# Reading a Binding Site: A Nanobody on an HPt Domain-Containing Protein

## The site and the starting design

The most distinctive residue of this site is a methionine. It sits on a helix of the target, an HPt domain-containing protein from Aquificaceae, and three side chains from a single binder loop crowd around it. The binder is a nanobody, a single antibody domain that reaches its target mainly through three loops: CDR1, CDR2 and CDR3. Structures and outcomes alike are computer estimates, derived from predicted interfaces; nobody has measured binding here.

Target sequence: MFSKEFEMGVGLIKRFRDTLEEIARAGSPEEAKPLIEQIKHPVFGAMAQIKVGQGPLKEEILEALAVVVSQFRELTDFAALKEAIPQVINLVEQSEKLAKEGAEQKG

Starting nanobody sequence: QVQLVESGGGLVRTGGSLRLSCAASGSDASGALAKWYRQAPGLQREWIATITIRGKTTYASSVEGRFTGSRENEETVYLYLNNLEPEDTAVYYCEVFPIRSLLFYWGQGTQVTVSS

This is the structural model for those sequences.
């Protein structure tokens, strides 16, 4: 089950999924930086909403997001950012699957 | 609500070693991503190491092989500085990002001075 805040935070990650993936595919930090600037505030806001919310895999999502937000704030380890972005996306998708399964089968 | 204390700096000779520590305290301090930076006079701040919440470490190429980061526990990380050279002279800063607060905290820094 998603709390309202968790749903909002996950929704923001999904809303910016395409830009996140474009950052992960960028050929250099210089290519990535303008894309990061476009979305860093909503991504940090998503993390804040997930932190105060409740939902499956909350801690795992926050741990992967900590890497993303840290690199968005100051990009020093682009390889770590490229690795963390798909982790966040995959964890968010898995969280949604777990919430659906809980609502239908474990009731 | 997080207080951050850096310590362990000092004066050492070329080839010497130091251990820096970064201890976070407060109600939201545990579970923090930590980064080490340094800044020499007249230069831009330089990232040197990251220690994830799970204890994985990464390093800038300038210090790789000489510096080692470690996580003691949820609140404390170390940076071991080995084979120090005069170019390592700087103020060393710890930044923490606790997932419980989502704020970035910095210490006041600890001076490392390497003499020839």
């Amino acid at each position: 089950m998603f709390s309202k805040e968790f749903e909002m935070g996950v929704g923001l990650i999904k809303r910016f999924r395409d830009t996140l993936e474009e950052i992960a595919r960028a050929g250099s930090p210089e290519e990535a930086k303008p894309l990061i600037e476009q979305i860093k505030h909503p991504v940090f806001g998503a993390m804040a909403q997930i932190k105060v919310g409740q939902g499956p895999l909350k801690e795992e999502i926050l741990e992967a997001l900590a890497v993303v937000v840290s690199q968005f704030r100051e990009l020093t380890d682009f390889a770590a950012l490229k690795e963390a972005i798909p982790q966040v996306i995959n964890l968010v998708e898995q969280s949604e699957k777990l919430a659906k399964e809980g609502a239908e089968q474990k009731g | 609500q997080v207080q951050l204390v850096e310590s362990g700096g000092g004066l050492v000779r070329t080839g010497g070693s130091l251990r820096l520590s970064c201890a976070a305290s407060g109600s939201d301090a545990s579970g923090a991503l930590a980064k080490w930076y340094r800044q020499a006079p007249g230069l831009q701040r330089e990232w040197i190491a990251t220690i994830t919440i799970r204890g994985k470490t990464t390093y800038a190429s300038s210090v790789e092989g000489r510096f080692t980061g470690s996580r003691e526990n949820e609140e404390t990380v170390y940076l071991y500085l080995n084979n120090l050279e005069p170019e390592d002279t700087a103020v060393y800063y710890c930044e923490v990002f606790p997932i419980r607060s989502l704020l970035f905290y910095w210490g006041q820094g600890t001076q490392v001075t390497v003499s020839s």

Residues are numbered sequentially along each chain.

The methionine is the target's Met47. In the starting model the binder's Phe97, Ile99 and Leu102, all in CDR3, pack against it. Around it lie more nonpolar target residues: Ala48, Leu62, Ala66 and Val69. Beside this greasy patch the target turns charged, with Lys51 on one side and a run of acids, Glu59, Glu60 and Glu63, on another. Further along come Arg73 and Glu74, then Thr76 and Asp77.

The binder answers these features in kind. Its Arg54 pairs with Glu63, its Arg45 with Glu74, and its Glu95 with Arg73. Leu33 in CDR1 packs on Ala66, while Lys35 hydrogen-bonds to Ser70. At the edge, Trp47 covers Thr76 and Asp77, and Thr58 hydrogen-bonds to Asp77.

In each step below, substitutions are made in the parent, meaning the best design so far. Before reading an outcome, try to guess it from the neighbours.

## CDR3 and CDR1 beside the acidic stretch

The first step is a single substitution in CDR3, arginine 100 to glutamate. The modelled interaction gets far weaker, and the starting design remains the parent. There, Arg100 makes a hydrogen bond from its backbone to the target's Lys51. With glutamate, the model settles on no reliable placement, so there are no new contacts to read. A plausible reason is charge: the substitution replaces a positive side chain with a negative one near a target stretch already rich in glutamates.

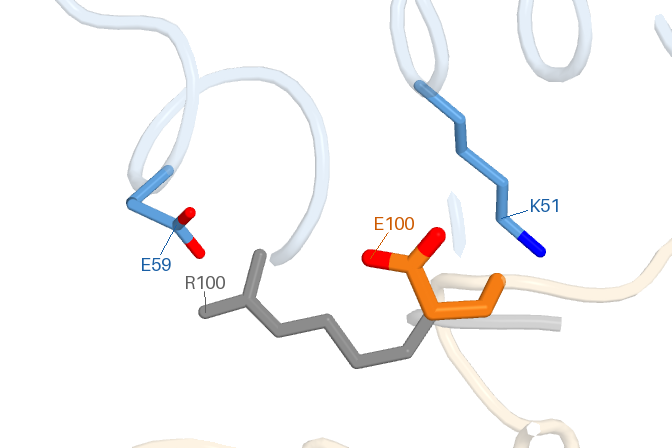
Arginine 100 to glutamate, with the old binder side chain in gray, the new one in orange, and the target's Lys51 and Glu59 in blue. These views use one predicted model apiece and draw its polar contacts as dashes; the description keeps to bonds found in a majority of the models.

The next step pairs glycine 31 to lysine, in CDR1, with threonine 57 to alanine, in CDR2. The modelled interaction gets stronger, and the double variant becomes the parent. Gly31 has no side chain to offer and makes no steady contact. Lys31 packs on the target's Glu59 and forms salt bridges with Glu59 and Glu63. Position 57 touches nothing steadily before or after. The new charge pairing probably helps, but the two substitutions arrive together, so their shares remain unresolved.

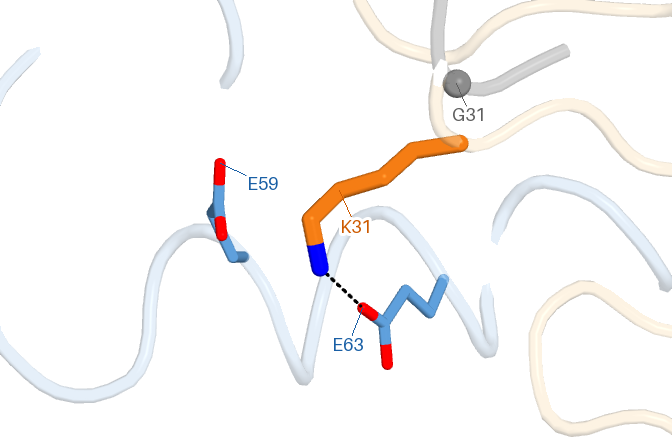
Glycine 31 to lysine, shown with the target's Glu59 and Glu63.

## CDR2 and the nonpolar patch

In CDR2, the substitution is isoleucine 53 to leucine. The modelled interaction gets weaker, though not drastically, and the parent stays. Isoleucine packs on the target's Glu63, and so does leucine. The two side chains have the same size and polarity but branch differently, so shape may matter here; the listed contacts do not explain the loss.

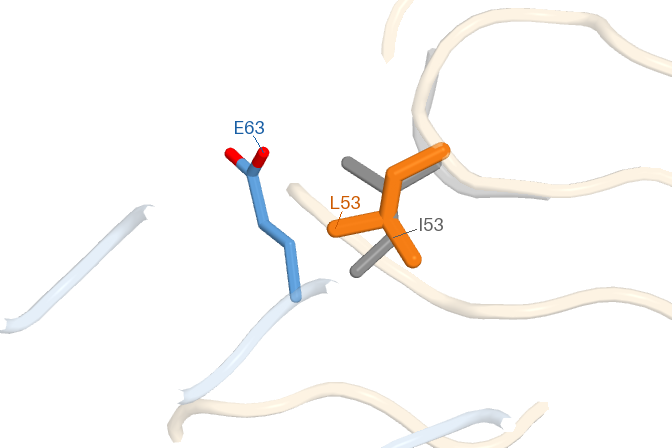
Isoleucine 53 to leucine, shown with the target's Glu63.

Two CDR3 substitutions come next: phenylalanine 97 to leucine and leucine 102 to arginine. Together they make the modelled interaction far weaker, and neither is kept. In the parent, Phe97 packs on Met47, Ala66 and Val69, while Leu102 packs on Met47, Ala48 and Lys51. Neither replacement has a dependable modelled position. Arginine puts a positive charge beside nonpolar residues and the like-charged Lys51, which may contribute, but the pair cannot be separated.

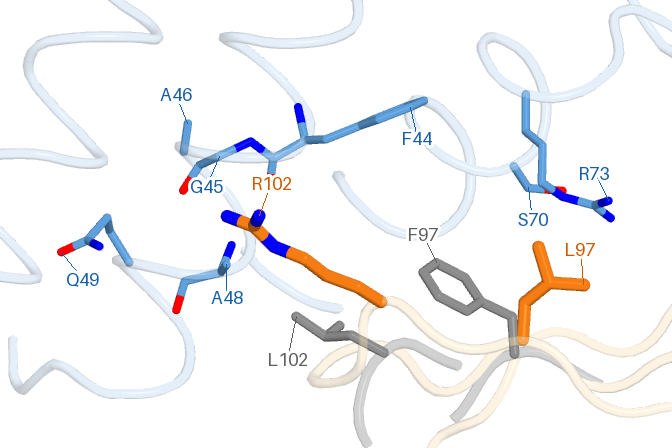
Phenylalanine 97 to leucine and leucine 102 to arginine, laid onto the earlier design's pose, near target residues including Phe44, Ala48 and Ser70.

Another pair follows, isoleucine 53 to valine in CDR2 and phenylalanine 97 to tryptophan in CDR3. Again the modelled interaction becomes far weaker, and the parent is unchanged. Valine is smaller than the isoleucine that packs on Glu63; tryptophan is bulkier than the phenylalanine that packs on Met47, Ala66 and Val69. Either change of size could disturb the fit. With no trustworthy placement for either side chain, the model does not say which one does.

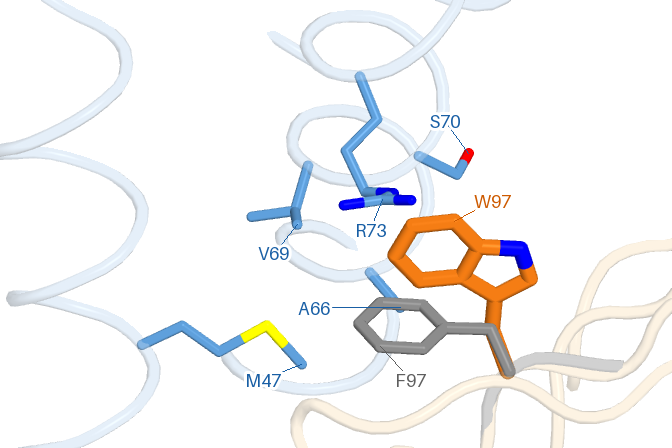
Phenylalanine 97 to tryptophan, shown with the target's Met47, Ala66, Val69, Ser70 and Arg73.

## Position 100 and the CDR2 edge

Position 100 returns, this time as arginine 100 to tyrosine. The modelled interaction gets stronger, and tyrosine passes into the parent. Since Lys31 joined the design, Arg100 has been modelled in a salt bridge with the target's Glu59. Tyr100 gives up that charge pairing but hydrogen-bonds to Glu59, packs on Leu62, and makes a backbone hydrogen bond to Lys51. Tyrosine is both aromatic and polar, which may suit a spot where a nonpolar residue lies next to an acid.

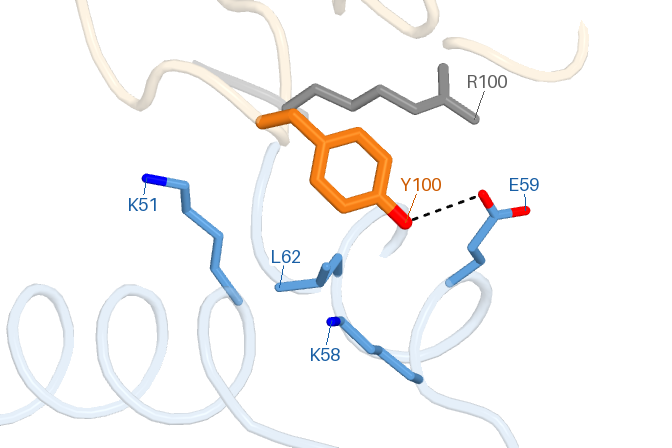
Arginine 100 to tyrosine, shown with the target's Lys51, Lys58, Glu59 and Leu62.

At the edge of the interface, in CDR2, the substitution is threonine 58 to serine. The modelled interaction stays about the same, so the parent keeps its threonine. Both residues hydrogen-bond to the target's Asp77. Serine retains the hydroxyl and lacks only a methyl group, which seems to count for little here.

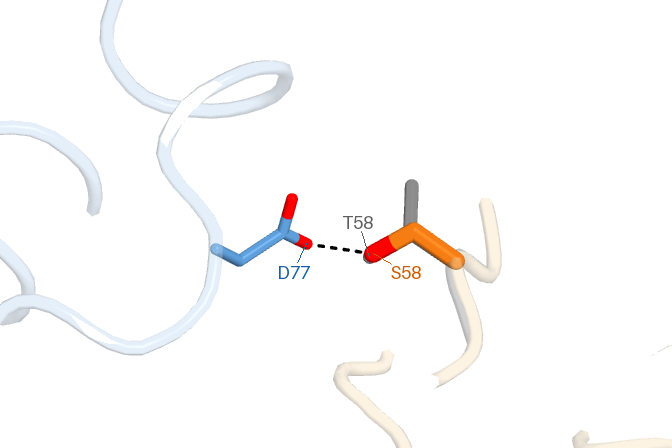
Threonine 58 to serine, shown with the target's Asp77.

## Position 102 and its surroundings

Now a substitution in CDR3, leucine 102 to valine. The modelled interaction gets far weaker, and leucine stays. Leu102 packs on Met47, Ala48 and Lys51, whereas Val102 keeps only a marginal contact with Lys51. Neighbours shift too: Leu33 loses Ala66, Ile99 loses Met47, and Tyr100 loses its hydrogen bond to Glu59. One gain, a hydrogen bond from the backbone of Ser101 to Lys51, does not make up for this. Valine is equally nonpolar but shorter, so it probably fails to fill the space.

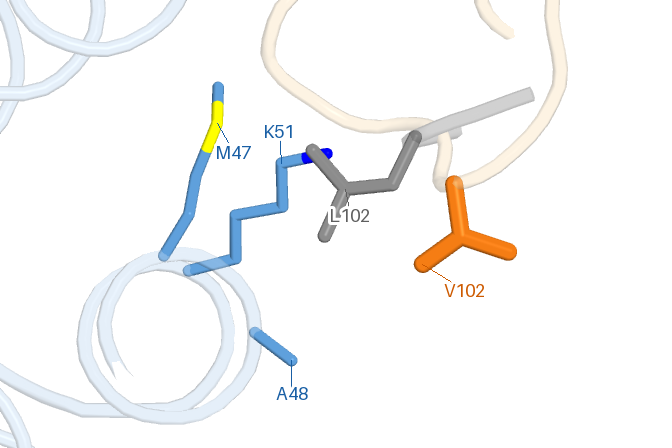
Leucine 102 to valine, shown with the target's Met47, Ala48 and Lys51.

The following step combines arginine 54 to leucine, in CDR2, with phenylalanine 104 to glutamate, in CDR3. The modelled interaction gets far weaker, and the parent holds. Arg54 packs on the target's Glu63 and pairs with its charge; Phe104 packs on Ser70 and Arg73. Leucine cannot form a salt bridge, which may be part of the loss. Glutamate could in principle attract Arg73, yet the model gives neither new side chain a confident place, and the two effects remain tangled.

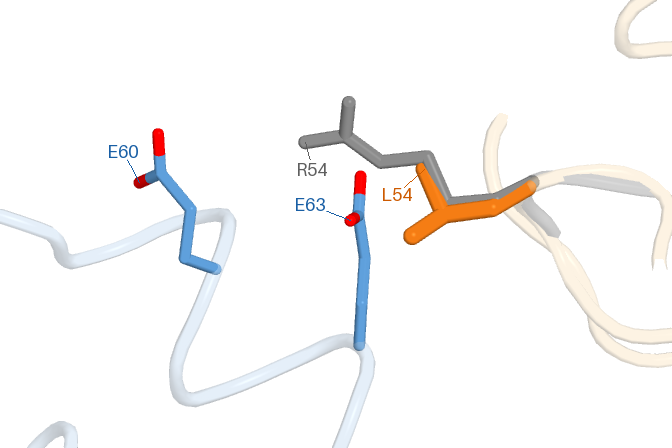
Arginine 54 to leucine, laid onto the earlier design's pose, with the target's Glu60 and Glu63.

Position 102 is tried again, with leucine 102 to methionine. The modelled interaction gets stronger, and methionine is carried forward. It keeps all of leucine's contacts, with Met47, Ala48 and Lys51, and adds the target's Phe44. Methionine is nonpolar, long and flexible, so a likely reason is that it covers more of the greasy surface.

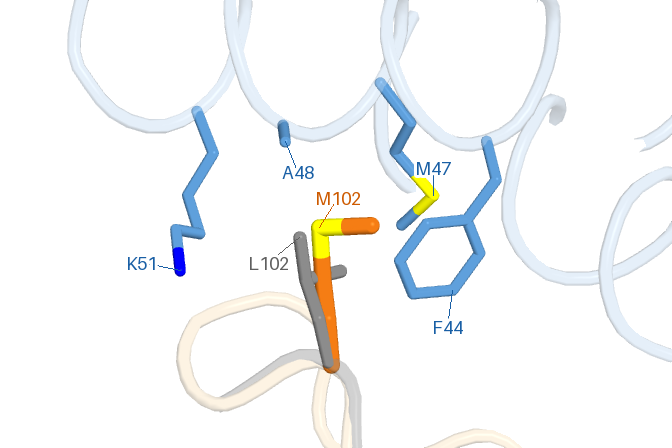
Leucine 102 to methionine, shown with the target's Phe44, Met47, Ala48 and Lys51.

Threonine 58 to serine is then repeated in this new parent. The modelled interaction is again essentially unchanged, and threonine stays. The hydrogen bond to Asp77 is present with either residue, consistent with the hydroxyl being the feature that matters.

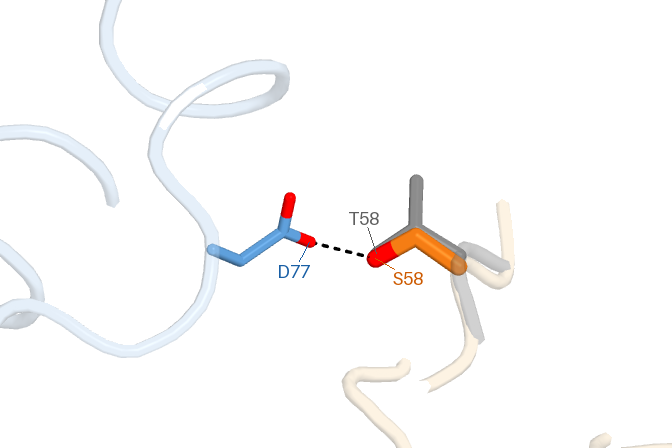
Threonine 58 to serine in the newer parent, shown with the target's Asp77.

## CDR2 and CDR1 along the glutamates

Back in CDR2, the substitution is isoleucine 53 to histidine. The modelled interaction gets far weaker, and isoleucine remains. Histidine still packs on Glu63, but Leu33, over in CDR1, loses its contact with Ala66. Histidine is more polar than isoleucine and may suit this packing position less well. The contacts alone hardly account for so large a drop.

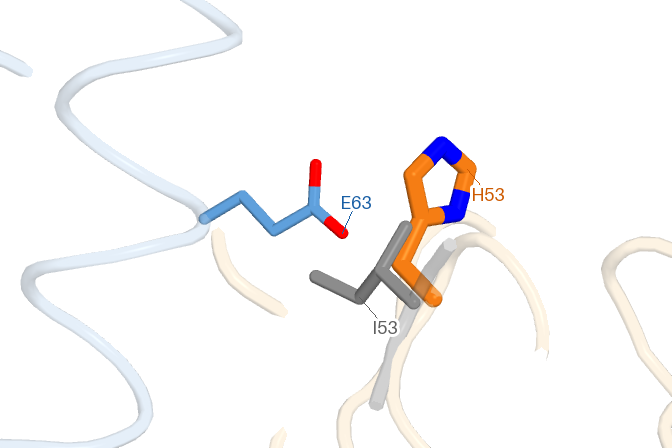
Isoleucine 53 to histidine, shown with the target's Glu63.

Next come lysine 31 to asparagine, in CDR1, and threonine 50 to lysine, in CDR2. The pair leaves the modelled interaction far weaker, and the parent is retained. Lys31 currently packs on Glu59 and forms a salt bridge with it; asparagine has no charge with which to do the same. Thr50 has no steady target contact. Neither replacement is placed with confidence, so the loss of charge at 31 is only a candidate explanation, and the new lysine at 50 may share the blame.

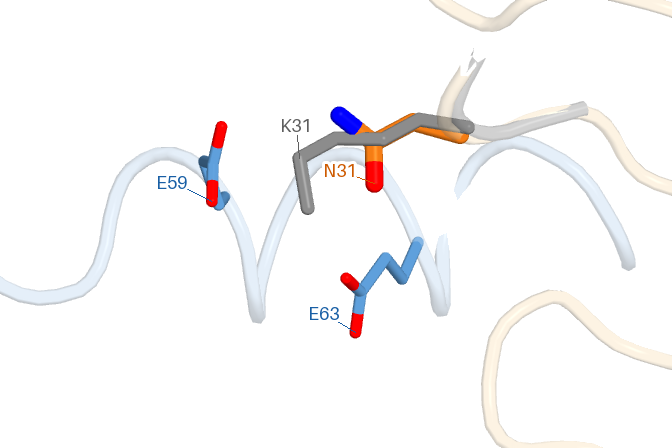
Lysine 31 to asparagine, laid onto the earlier design's pose, with the target's Glu59 and Glu63.

A cleaner test follows: lysine 31 to glycine, alone. The modelled interaction gets far weaker, and lysine stays. Gly31 makes no steady contact, so the packing and salt bridge with Glu59 disappear. Leu33 also loses Ala66, and the binder's Glu95 now lies close to the target's Glu74, a like charge. Tyr100 gains a backbone hydrogen bond to Lys51, without rescuing the design. The simplest inference is that this acidic surface rewards a positive side chain at 31.

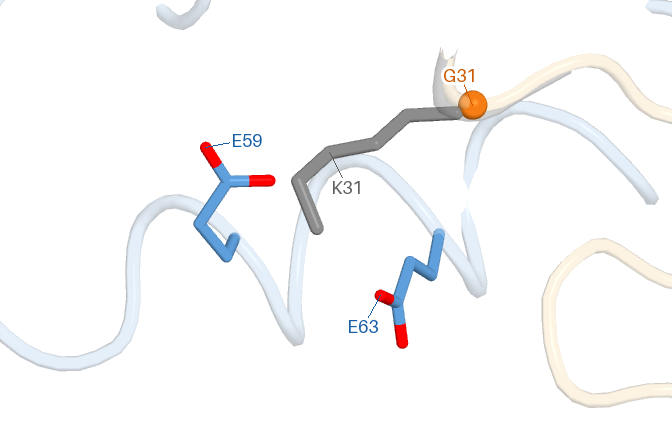
Lysine 31 to glycine, shown with the target's Glu59 and Glu63.

Two residues along CDR1, the substitution is leucine 33 to phenylalanine. The modelled interaction gets far weaker, and leucine is kept. Leu33 packs on Ala66 and Val67; Phe33 packs on Val67 and Ser70 instead. Polar contacts actually increase: Lys31 forms a salt bridge with Glu63, and the side chain of Lys35 hydrogen-bonds to Thr76 and to the backbone of Glu74. Meanwhile, Met102 loses Phe44. The larger aromatic ring may fit poorly, and the step is a reminder that more listed contacts need not mean a better prediction.

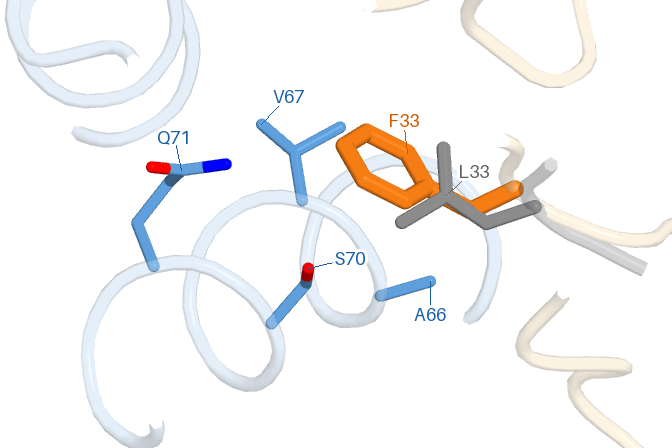
Leucine 33 to phenylalanine, shown with the target's Ala66, Val67, Ser70 and Gln71.

## CDR3 beside Arg73

This step joins two CDR3 substitutions, glutamate 95 to aspartate and phenylalanine 97 to proline. The modelled interaction gets far weaker, and the parent stands. Glu95 forms a salt bridge with the target's Arg73; Phe97 packs on Met47, Ala66 and Val69. Aspartate keeps the charge on a shorter side chain, while proline removes the aromatic ring. Either could hurt, but no reliable placement emerges and the pair is not split.

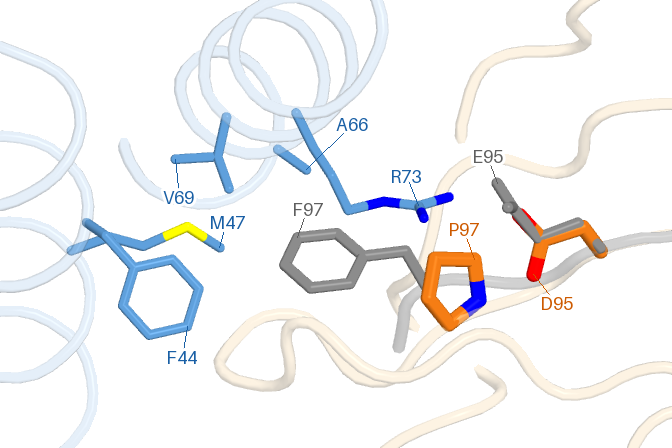
Glutamate 95 to aspartate and phenylalanine 97 to proline, laid onto the earlier design's pose, near the target's Met47, Ala66, Val69 and Arg73.

The best design overall is therefore the parent of that last step. It differs from the start by lysine 31, alanine 57, tyrosine 100 and methionine 102, and its modelled interaction is far stronger than the starting design's.

Best design sequence: QVQLVESGGGLVRTGGSLRLSCAASGSDASKALAKWYRQAPGLQREWIATITIRGKATYASSVEGRFTGSRENEETVYLYLNNLEPEDTAVYYCEVFPIYSMLFYWGQGTQVTVSS

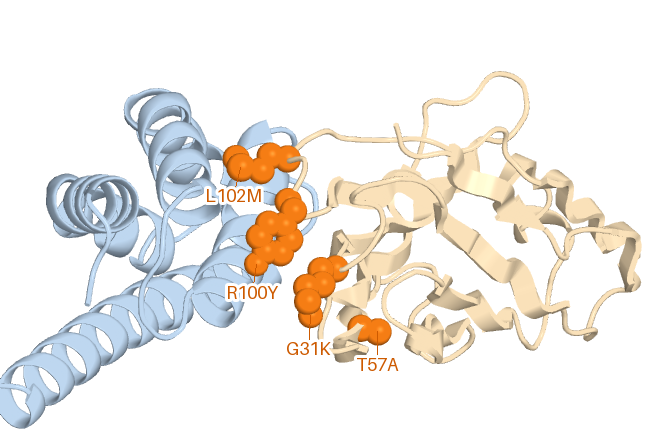
The whole complex, with the target in pale blue, the binder in pale orange, and the side chains that differ from the start as orange spheres.

## What this target wants from a binder

The predictions favor a nonpolar core matched to Met47 and its neighbours. At position 102 they favor a long, flexible, nonpolar side chain: methionine does better than leucine, and valine much worse. Arginine there also fares badly, though only alongside a change at 97. Phenylalanine 97 is best left alone on present evidence; leucine, tryptophan and proline all accompany large losses, but always with a second substitution. At 33, leucine is favored over the bulkier phenylalanine.

Around the core, charge and polarity should complement the target. Lysine at 31 suits the acidic surface near Glu59, and removing it alone is costly. Tyrosine at 100 combines packing on Leu62 with a hydrogen bond to Glu59, whereas glutamate there is strongly disfavored. Position 53 favors isoleucine over leucine, and more clearly over histidine; valine has been tried only in a pair. At 58, a small hydroxyl residue that can reach Asp77 is enough, whether threonine or serine.

Some advice must stay tentative. Arg54 facing Glu63, Glu95 facing Arg73, and Phe104 packing on Ser70 and Arg73 all look sensible, but each has been changed only together with another residue. The contribution of alanine 57 is likewise unknown. Lys35, Tyr37, Arg45 and Trp47 contact the target in the model but are never varied, so keeping them is the cautious choice. Overall, the predictions warn against shortening side chains that fill the nonpolar patch, adding bulk at 33, or giving up positive charge opposite the glutamates at 31.